Q: The target is an IclR family transcriptional regulator from Sphingomonadaceae.

Target sequence: MCKVRSVSQAFAILRLLSERGPLSLSNVARLQGLSASSCLAILRTLVAEGALERCAASKLYRLTPEWSAAGPLSTDRMQRMIDRLRPTMQKISKTYEATIGLWKEVAGQRLKLVTHVESGAPMRIQMASEQRQPLGGGVVGRILSAVQGVDDDVLALRFAETRWERPISVDRYIQEVKLARERGFAVDDGILHAGICSVAVALPASCSDFLLSLSVFAGSRSDEEIGRIGRGLVEWCGKLG

Starting minibinder sequence: GEEIEYANEQKGNKRYIVTLKPFIKDGKPMVLATVKIWDFILEELTIVVFEIPLDLLPKELEEFLAWVKKDFEL

Predicted complex (target, then binder):
């Protein structure tokens, strides 16, 4: 039985990027067992066909929005993972009396809120369905940058795409990303949004590389408590993997 | 119980909308106060809710909204 190998490889790359994107040429080649030249040829073809886009600044490839929405490549599998994660999100929300968001990087240099869970508290933060944020934004963007390991030039671009409610220098932003990488969680206490303190972690690759945010009202927790929450989230995520 | 728009104001680059919706919780009449804060610079929506016993209106609602305006800089 004759296969056209490049067609099979193209679909494998689309599946990989649907599940783990965005990725660099070298990571796609490594994960697919392809030479760099063969992988590049396929990636360029998929970009030309409108299935992928390449960010010139980061050199990462991802599905276009049109192809991200395609049912067989993403939708049912993503929803099943979300459904499997929901009980854990509910436990975390109850444990910390906090609102939990689940996020994924999507096309257009954006982060998309894919689901959320609220605590049972009478006064609480509620997240808007389908909310999007720039990659440089908030606590979720910082932990994403930390786990991607992007260099300072990419961080500066992401910083520049974000409007800040309060002044922050690009150097301070870069330092916050490096701290998030070191400790495994990011914190935003009133910098992006007045009134809200948020903590974020990255879920393991086995959980489709989702990002998880925890939000409470600013001033409702001490710095020590926020640190304990961050370490606790890292521990919860370790149990998922 | 139908949702009622209580306030809709713009301050600078933010708009906030307050709605009230009656509901029953454990046999007790309640109102769900919802504050939606749209930030036109960040292009983001923040939602804060408070479940208030009906017999504590208007005092608890006024205090909640004052707190939201202060803490969210509205």
């Amino acid at each position: 039985m004759c296969k056209v190998r490049s067609v099979s490889q193209a679909f494998a790359i689309l599946r990989l990027l649907s599940e783990r994107g965005p990725l660099s040429l070298s990571n796609v080649a490594r994960l697919q067992g392809l030479s760099a030249s063969s992988c590049l040829a396929i990636l360029r073809t998929l970009v030309a066909e409108g299935a992928l886009e390449r960010c010139a600044a980061s050199k990462l490839y991802r599905l276009t929005p049109e192809w991200s929405a395609a049912g067989p490549l993403s939708t049912d599998r993503m929803q099943r993972m979300i459904d499997r994660l929901r009980p854990t999100m509910q436990k975390i929300s109850k444990t910390y009396e906090a609102t939990i968001g689940l996020w994924k990087e999507v096309a257009g240099q954006r982060l998309k809120l894919v689901t959320h869970v609220e605590s049972g508290a009478p006064m609480r933060i509620q997240m808007a369905s389908e909310q999007r944020q720039p990659l440089g934004g908030g606590v979720v963007g910082r932990i994403l940058s930390a786990v991607q390991g992007v260099d300072d030039d990419v961080l500066a671009l992401r910083f520049a795409e974000t409007r800040w409610e309060r002044p922050i220098s690009v150097d301070r932003y870069i330092q916050e990303v490096k701290l998030a990488r070191e400790r495994g969680f990011a914190v935003d206490d009133g910098i992006l949004h007045a009134g809200i303190c948020s903590v974020a972690v990255a879920l393991p690759a086995s959980c489709s590389d989702f990002l998880l945010s925890l939000s409470v009202f600013a001033g409702s927790r001490s710095d020590e408590e926020i640190g304990r929450i961050g370490r606790g989230l890292v521990e919860w995520c370790g149990k998922l993997g | 119980g139908e949702e009622i728009e209580y306030a809709n104001e713009q301050k600078g680059n933010k708009r906030y909308i307050v709605t009230l919706k009656p509901f029953i919780k454990d046999g007790k009449p309640m109102v769900l106060a919802t504050v939606k804060i749209w930030d036109f610079i960040l292009e983001e929506l923040t939602i804060v809710v408070f479940e208030i016993p009906l017999d504590l209106l208007p005092k608890e609602l006024e205090e909640f909204l004052a707190w939201v305006k202060k803490d969210f800089e509205l």

A: All the structures and outcomes discussed here come from computational prediction rather than laboratory measurement.

Q: What does Val49Glu do in the binder's fourth strand?

A: Computed binding goes down sharply, so the starting design stays. Val49 lies against the target's Arg124 and Gln126. Glutamate keeps the backbone hydrogen bond to Arg124 but trades packing against it for a salt bridge. Valine's branched, nonpolar side chain favors strands and may be worth more here than a charge pair.

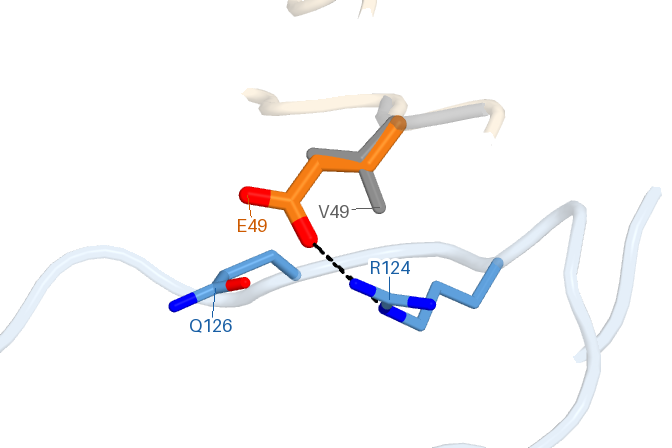
Val49Glu beside Arg124 and Gln126, with the old side chain in gray, the new one in orange and target residues in blue. These views use one predicted model apiece and draw its polar contacts as dashes; the text goes by what most predictions agree on, which may be fewer bonds.

Q: What about Leu42Arg/Phe72Val/Glu73Thr?

A: This design scores far below the start and is dropped. Originally, loop residue Leu42 touches the target's Arg163 and Leu192, helix residue Phe72 nestles among its Ala194, Gly195, Ile196 and Phe217, and Glu73 pairs with its Arg166. The new complex cannot be modelled reliably, so its contacts are unknown, and no single substitution can be blamed.

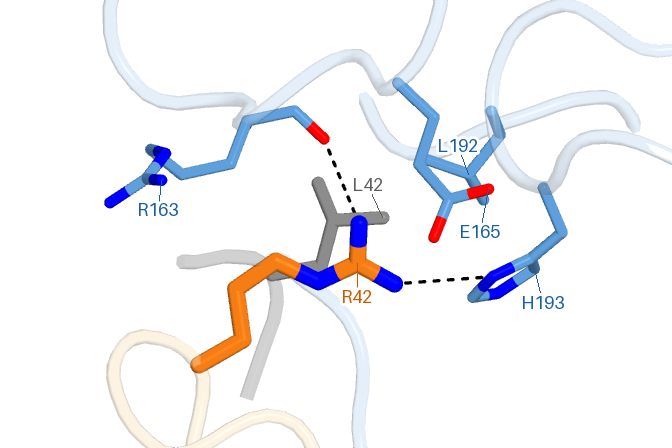
Leu42Arg with the target's Arg163, Glu165, Leu192 and His193.

Q: And Phe72Tyr on its own?

A: It is predicted to bind worse and is set aside. Tyrosine still meets the target's Gly195 and Ile196 but loses Ala194 and Phe217. The added hydroxyl probably fits poorly in this largely nonpolar patch.

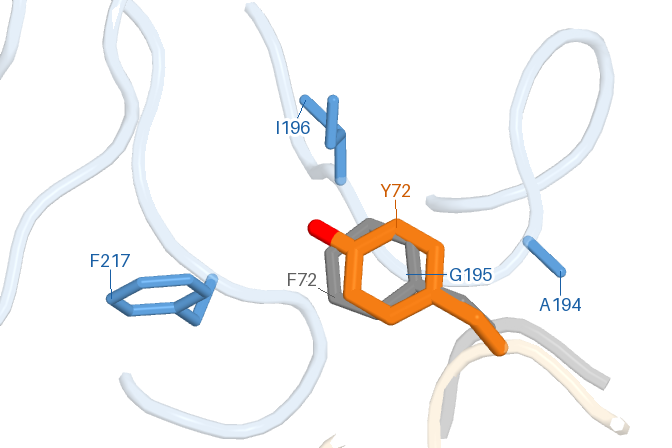
Phe72Tyr with the target's Ala194, Gly195, Ile196 and Phe217.

Q: How does Asp71Asn, in the same helix, fare?

A: The predicted effect is positive, making this the best design so far. Aspartate forms a main-chain hydrogen bond with the target's Gly195, and asparagine also bonds to that glycine's backbone. The contacts change little, but a neutral amide may be easier to bury there than a carboxylate.

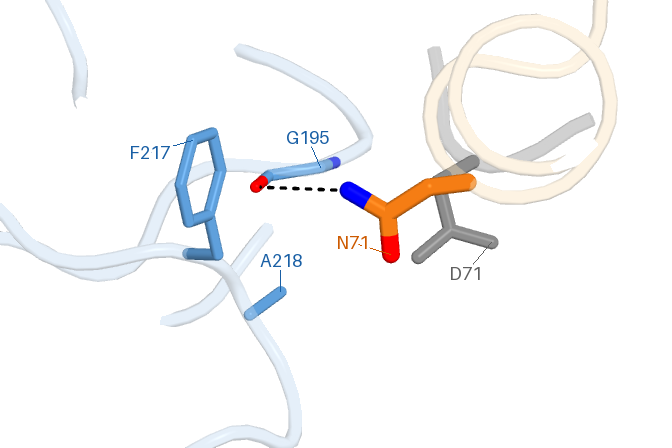
Asp71Asn with the target's Gly195, Phe217 and Ala218.

Q: What happens with Asp39Asn in the binder's third strand?

A: Computed binding goes up, and Asn39 is carried forward with Asn71. Aspartate puts a negative charge near the target's Glu165, whereas asparagine donates a hydrogen bond to it. Turning repulsion into attraction at almost the same size likely explains the gain.

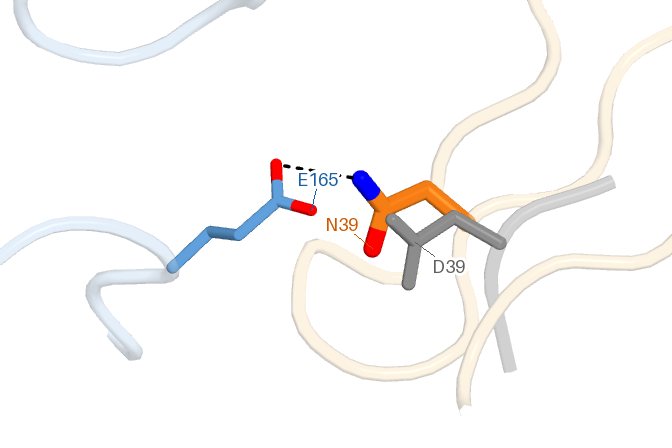
Asp39Asn with the target's Glu165.

Q: What comes of Asn13His/Leu45Met/Thr46Gln?

A: The design scores above the best so far, and all three substitutions are kept. In a binder loop, Asn13 has no lasting contact, while histidine hydrogen-bonds to the target's Glu165. In the fourth strand, Thr46 only grazes the target's Ile196, but the longer glutamine bonds to the backbone of its Ala194. Met45 has less contact with the target's Ala128 than leucine does. The new hydrogen bonds plausibly help, though their separate contributions are unknown.

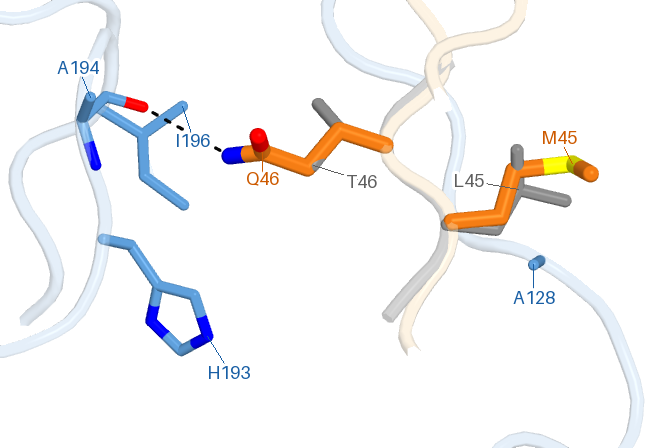
Thr46Gln and Leu45Met with the target's Ala128, His193, Ala194 and Ile196.

Q: How does Glu44Leu/Ile47Phe/Phe64Tyr compare?

A: Its predicted effect is negative, so it is not kept. Leu44 touches the target's Gln131 and His193 but cannot make glutamate's hydrogen bond to that histidine. Phe47 retains the contacts with the target's Gln126 and Ala128, and Tyr64, in the helix, still rests on its Met123. The binder's Glu43 also loses a salt bridge to the target's Arg163, and Gln46 loses its hydrogen bond. The cost could lie in any of these substitutions.

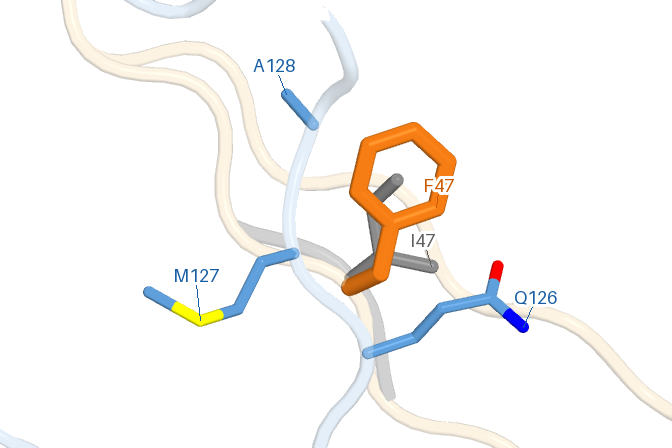
Ile47Phe with the target's Gln126, Met127 and Ala128.

Q: What about Glu51Tyr, farther along the fourth strand?

A: Computed binding goes down, and Glu51 stays. Glutamate lies against the target's Pro122 and forms a salt bridge with its Arg124. Tyrosine keeps the backbone bond to Pro122, and both touches and hydrogen-bonds to Arg124, but that apparently cannot replace the charge pairing.

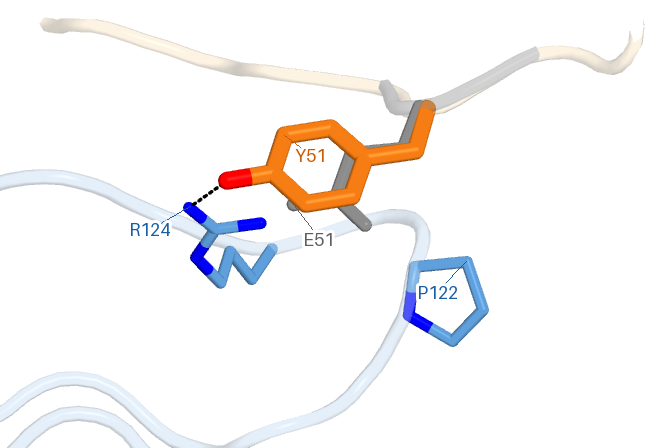
Glu51Tyr with the target's Pro122 and Arg124.

Q: And Glu43Ile/Phe50Tyr/Glu51Ile, all in that strand?

A: This combination is predicted to bind worse and is discarded. Tyr50 covers the target's Pro122 and Met123 as phenylalanine does. The isoleucines, however, give up the salt bridges from Glu43 to the target's Arg163 and from Glu51 to its Arg124. Given the previous design, position 51 is a reasonable suspect.

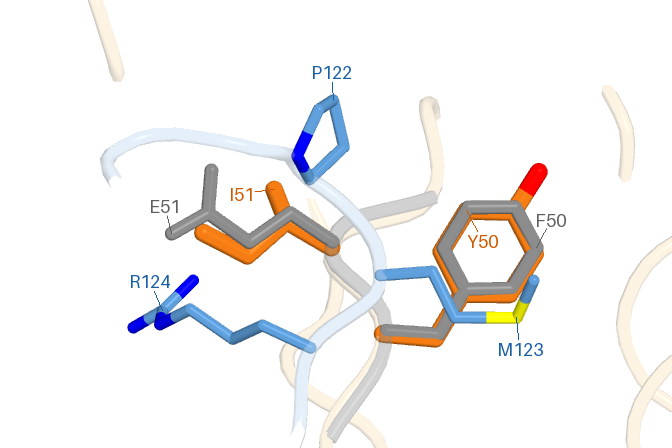
Phe50Tyr and Glu51Ile with the target's Pro122, Met123 and Arg124.

Q: What does Ile17Val/Glu43Arg/Pro58Glu do?

A: It scores about level with the best design so far, which stays in place. Binder positions 17, in the second strand, and 58, in the helix, make no consistent target contact before or after. Arg43 replaces the salt bridge to the target's Arg163 with packing between like charges. That bridge seems dispensable, unless the other changes offset its loss.

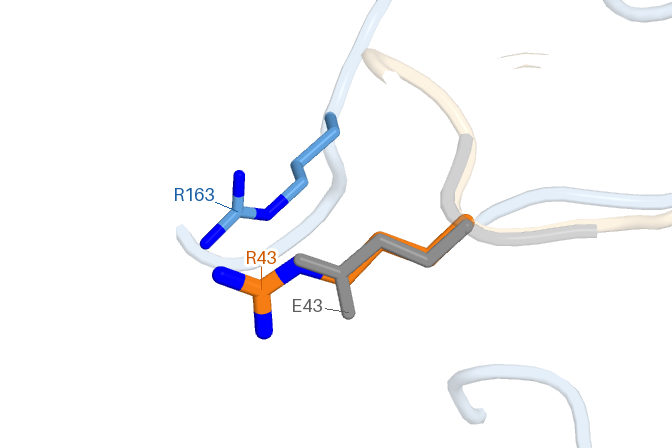
Glu43Arg with the target's Arg163.

Q: What if Glu51Ile is made alone?

A: The design scores below the best so far and is dropped. Isoleucine preserves the backbone bond to the target's Pro122 but loses the packing there and the salt bridge to its Arg124. Both replacements tried at position 51 thus point to the value of glutamate's charge.

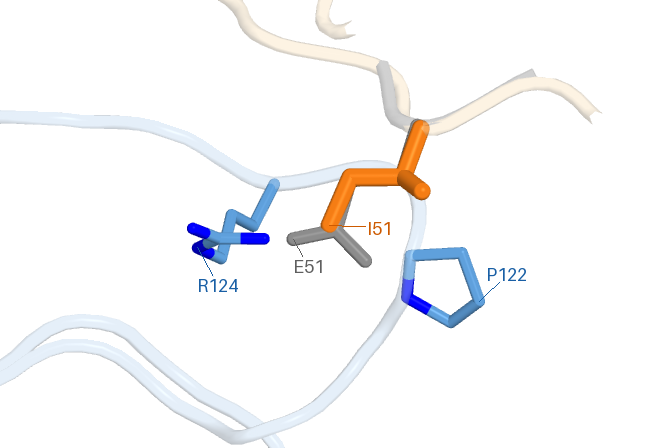
Glu51Ile with the target's Pro122 and Arg124.

Q: How about Glu44Asn?

A: Computed binding is essentially unchanged, and Glu44 is retained. Glutamate touches the target's Gln133 and hydrogen-bonds to its His193, while the shorter asparagine only brushes the histidine. The binder's Gln46 picks up a hydrogen bond to His193, which may compensate.

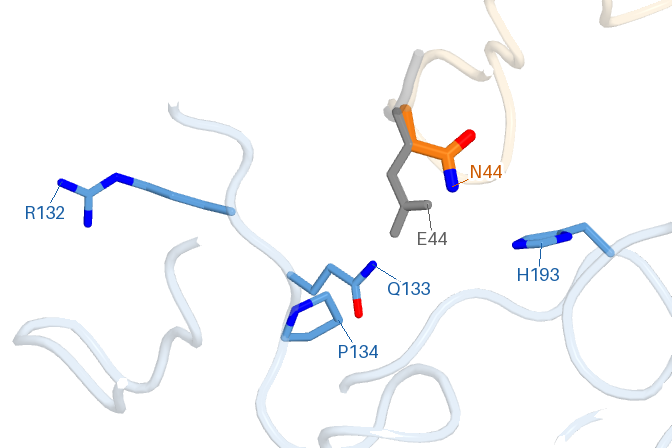
Glu44Asn with the target's Arg132, Gln133, Pro134 and His193.

Q: What is the effect of Phe50Ser?

A: The predicted effect is roughly neutral, and the best design so far stands. Phenylalanine rests on the target's Pro122 and Met123, which the small serine scarcely reaches. The contacts do not explain why losing the ring costs so little.

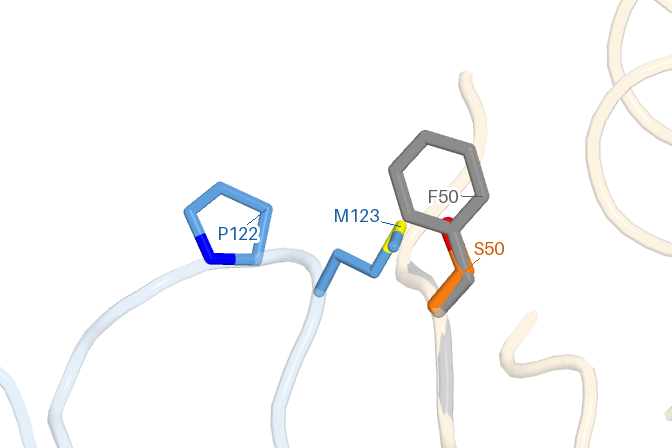
Phe50Ser with the target's Pro122 and Met123.

Q: How does Lys14Trp/Val49Lys/Glu73Leu fare?

A: It is predicted to bind far worse and is not adopted. In the second strand, Trp14 leans on the target's Glu165, which lysine only skims. Lys49 gains a salt bridge to the target's Glu118 and a hydrogen bond to its Gln126, but brings positive charge close to its Arg124. Near the binder's C-terminus, Leu73 gives up glutamate's contacts with the target's Arg166 and Ala194. Losing Val49 or Glu73 could each contribute.

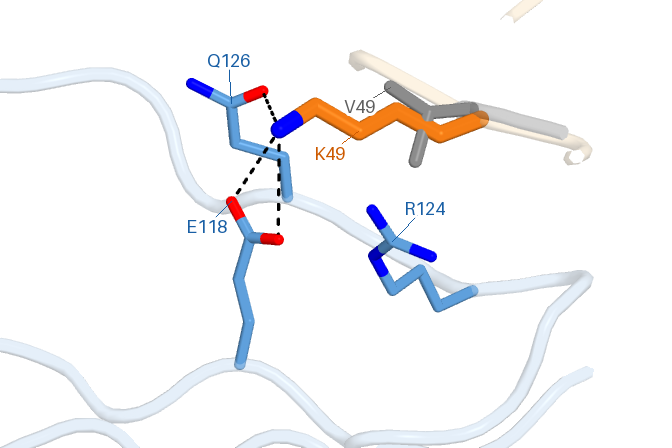
Val49Lys with the target's Glu118, Arg124 and Gln126.

Q: And Ile47Thr?

A: Computed binding goes down, so Ile47 stays. Threonine keeps the backbone bond and packing with the target's Gln126 but no longer reaches its Ala128. Both side chains are branched and suit a strand, so isoleucine's larger nonpolar surface is the likely difference.

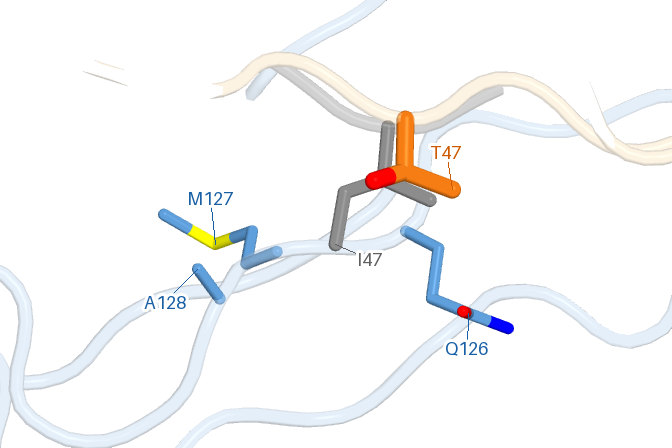
Ile47Thr with the target's Gln126, Met127 and Ala128.

Q: What happens with Asn39Asp/Phe64Met/Phe72Tyr?

A: The predicted effect is strongly negative, and none of these is kept. Asp39 restores the repulsion with the target's Glu165, and the binder's His13 loses its bond to that residue. Met64 lacks phenylalanine's contact with the target's Met123, while Tyr72 again misses its Ala194 and Phe217. Asp39 and Tyr72 are each disfavored in earlier single comparisons, but the share due to Met64 is unknown.

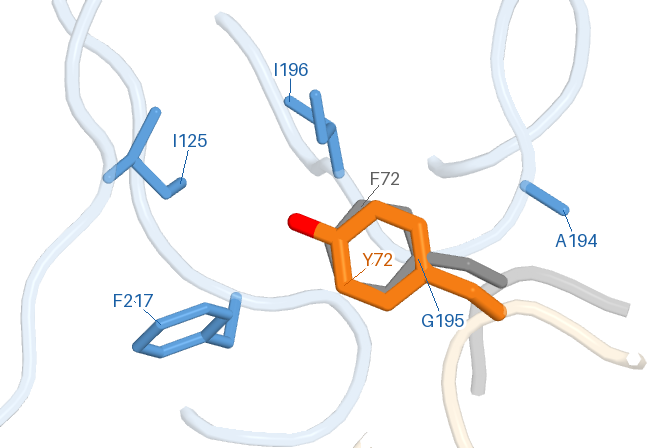
Phe72Tyr with the target's Ile125, Ala194, Gly195, Ile196 and Phe217.

Q: What about Val49Glu/Asn71Ser/Phe72Leu?

A: This design scores far below the best so far and is set aside. Glu49 again swaps packing on the target's Arg124 for a salt bridge, and it sits near the like-charged Glu118 of the target. Ser71 loses the hydrogen bond to the target's Gly195, and Leu72 touches only that glycine. Val49Glu is costly alone, and the looser helix contacts may add to the loss.

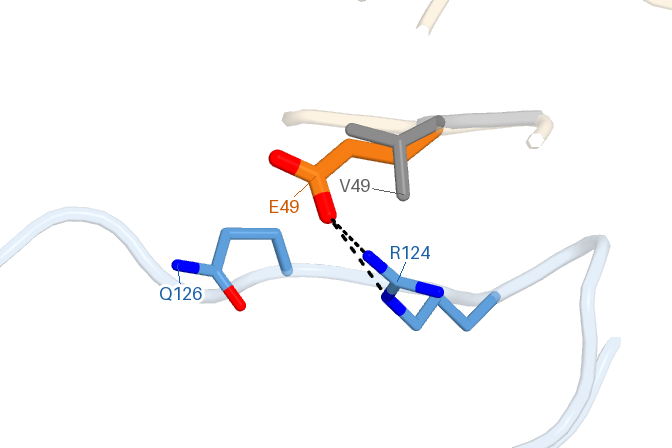
Val49Glu with the target's Arg124 and Gln126.

Q: Which design is best overall?

A: The one carrying Asn13His/Asp39Asn/Leu45Met/Thr46Gln/Asp71Asn. It is predicted to bind far better than the start, and its interface is modelled with confidence.

Final sequence: GEEIEYANEQKGHKRYIVTLKPFIKDGKPMVLATVKIWNFILEEMQIVVFEIPLDLLPKELEEFLAWVKKNFEL

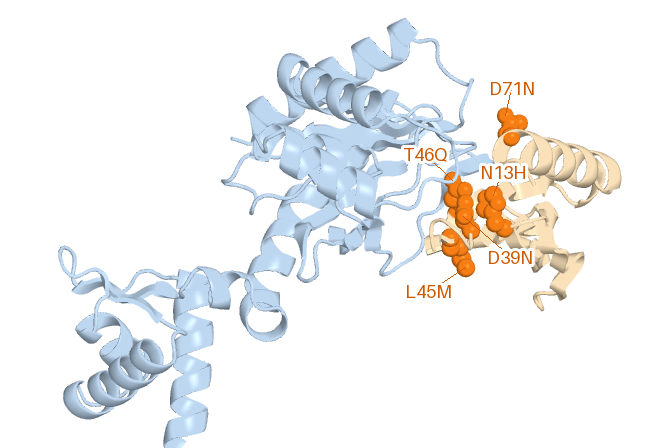
The whole final complex, with the target in pale blue, the binder in pale orange and side chains that differ from the start as orange spheres.

Q: What does this target want from a binder?

A: The predictions favor a binder strand whose residues 47, 49 and 51 pair, backbone to backbone, with the target's Gln126, Arg124 and Pro122. Along it they prefer nonpolar, branched Ile47 and Val49, followed by Glu51 to pair with the target's Arg124. In the binder's helix, they favor Phe72 against the target's Ile196 and Phe217, and neutral Asn71 beside its Gly195.

Near the target's Glu165, the preference is for a hydrogen-bond donor such as Asn39. The binder's His13 and Gln46 add hydrogen bonds too, though their support comes only from a combined change. Phe64 and Glu73 are sensible to retain but are never tested alone, while binder positions 43, 44 and 50 appear more tolerant.

The predictions argue against a negative charge at binder position 39, a charged residue at 49, threonine at 47, losing the acid at 51 and adding a hydroxyl to the ring at 72. A new salt bridge does not guarantee better predicted binding, especially when it displaces nonpolar packing.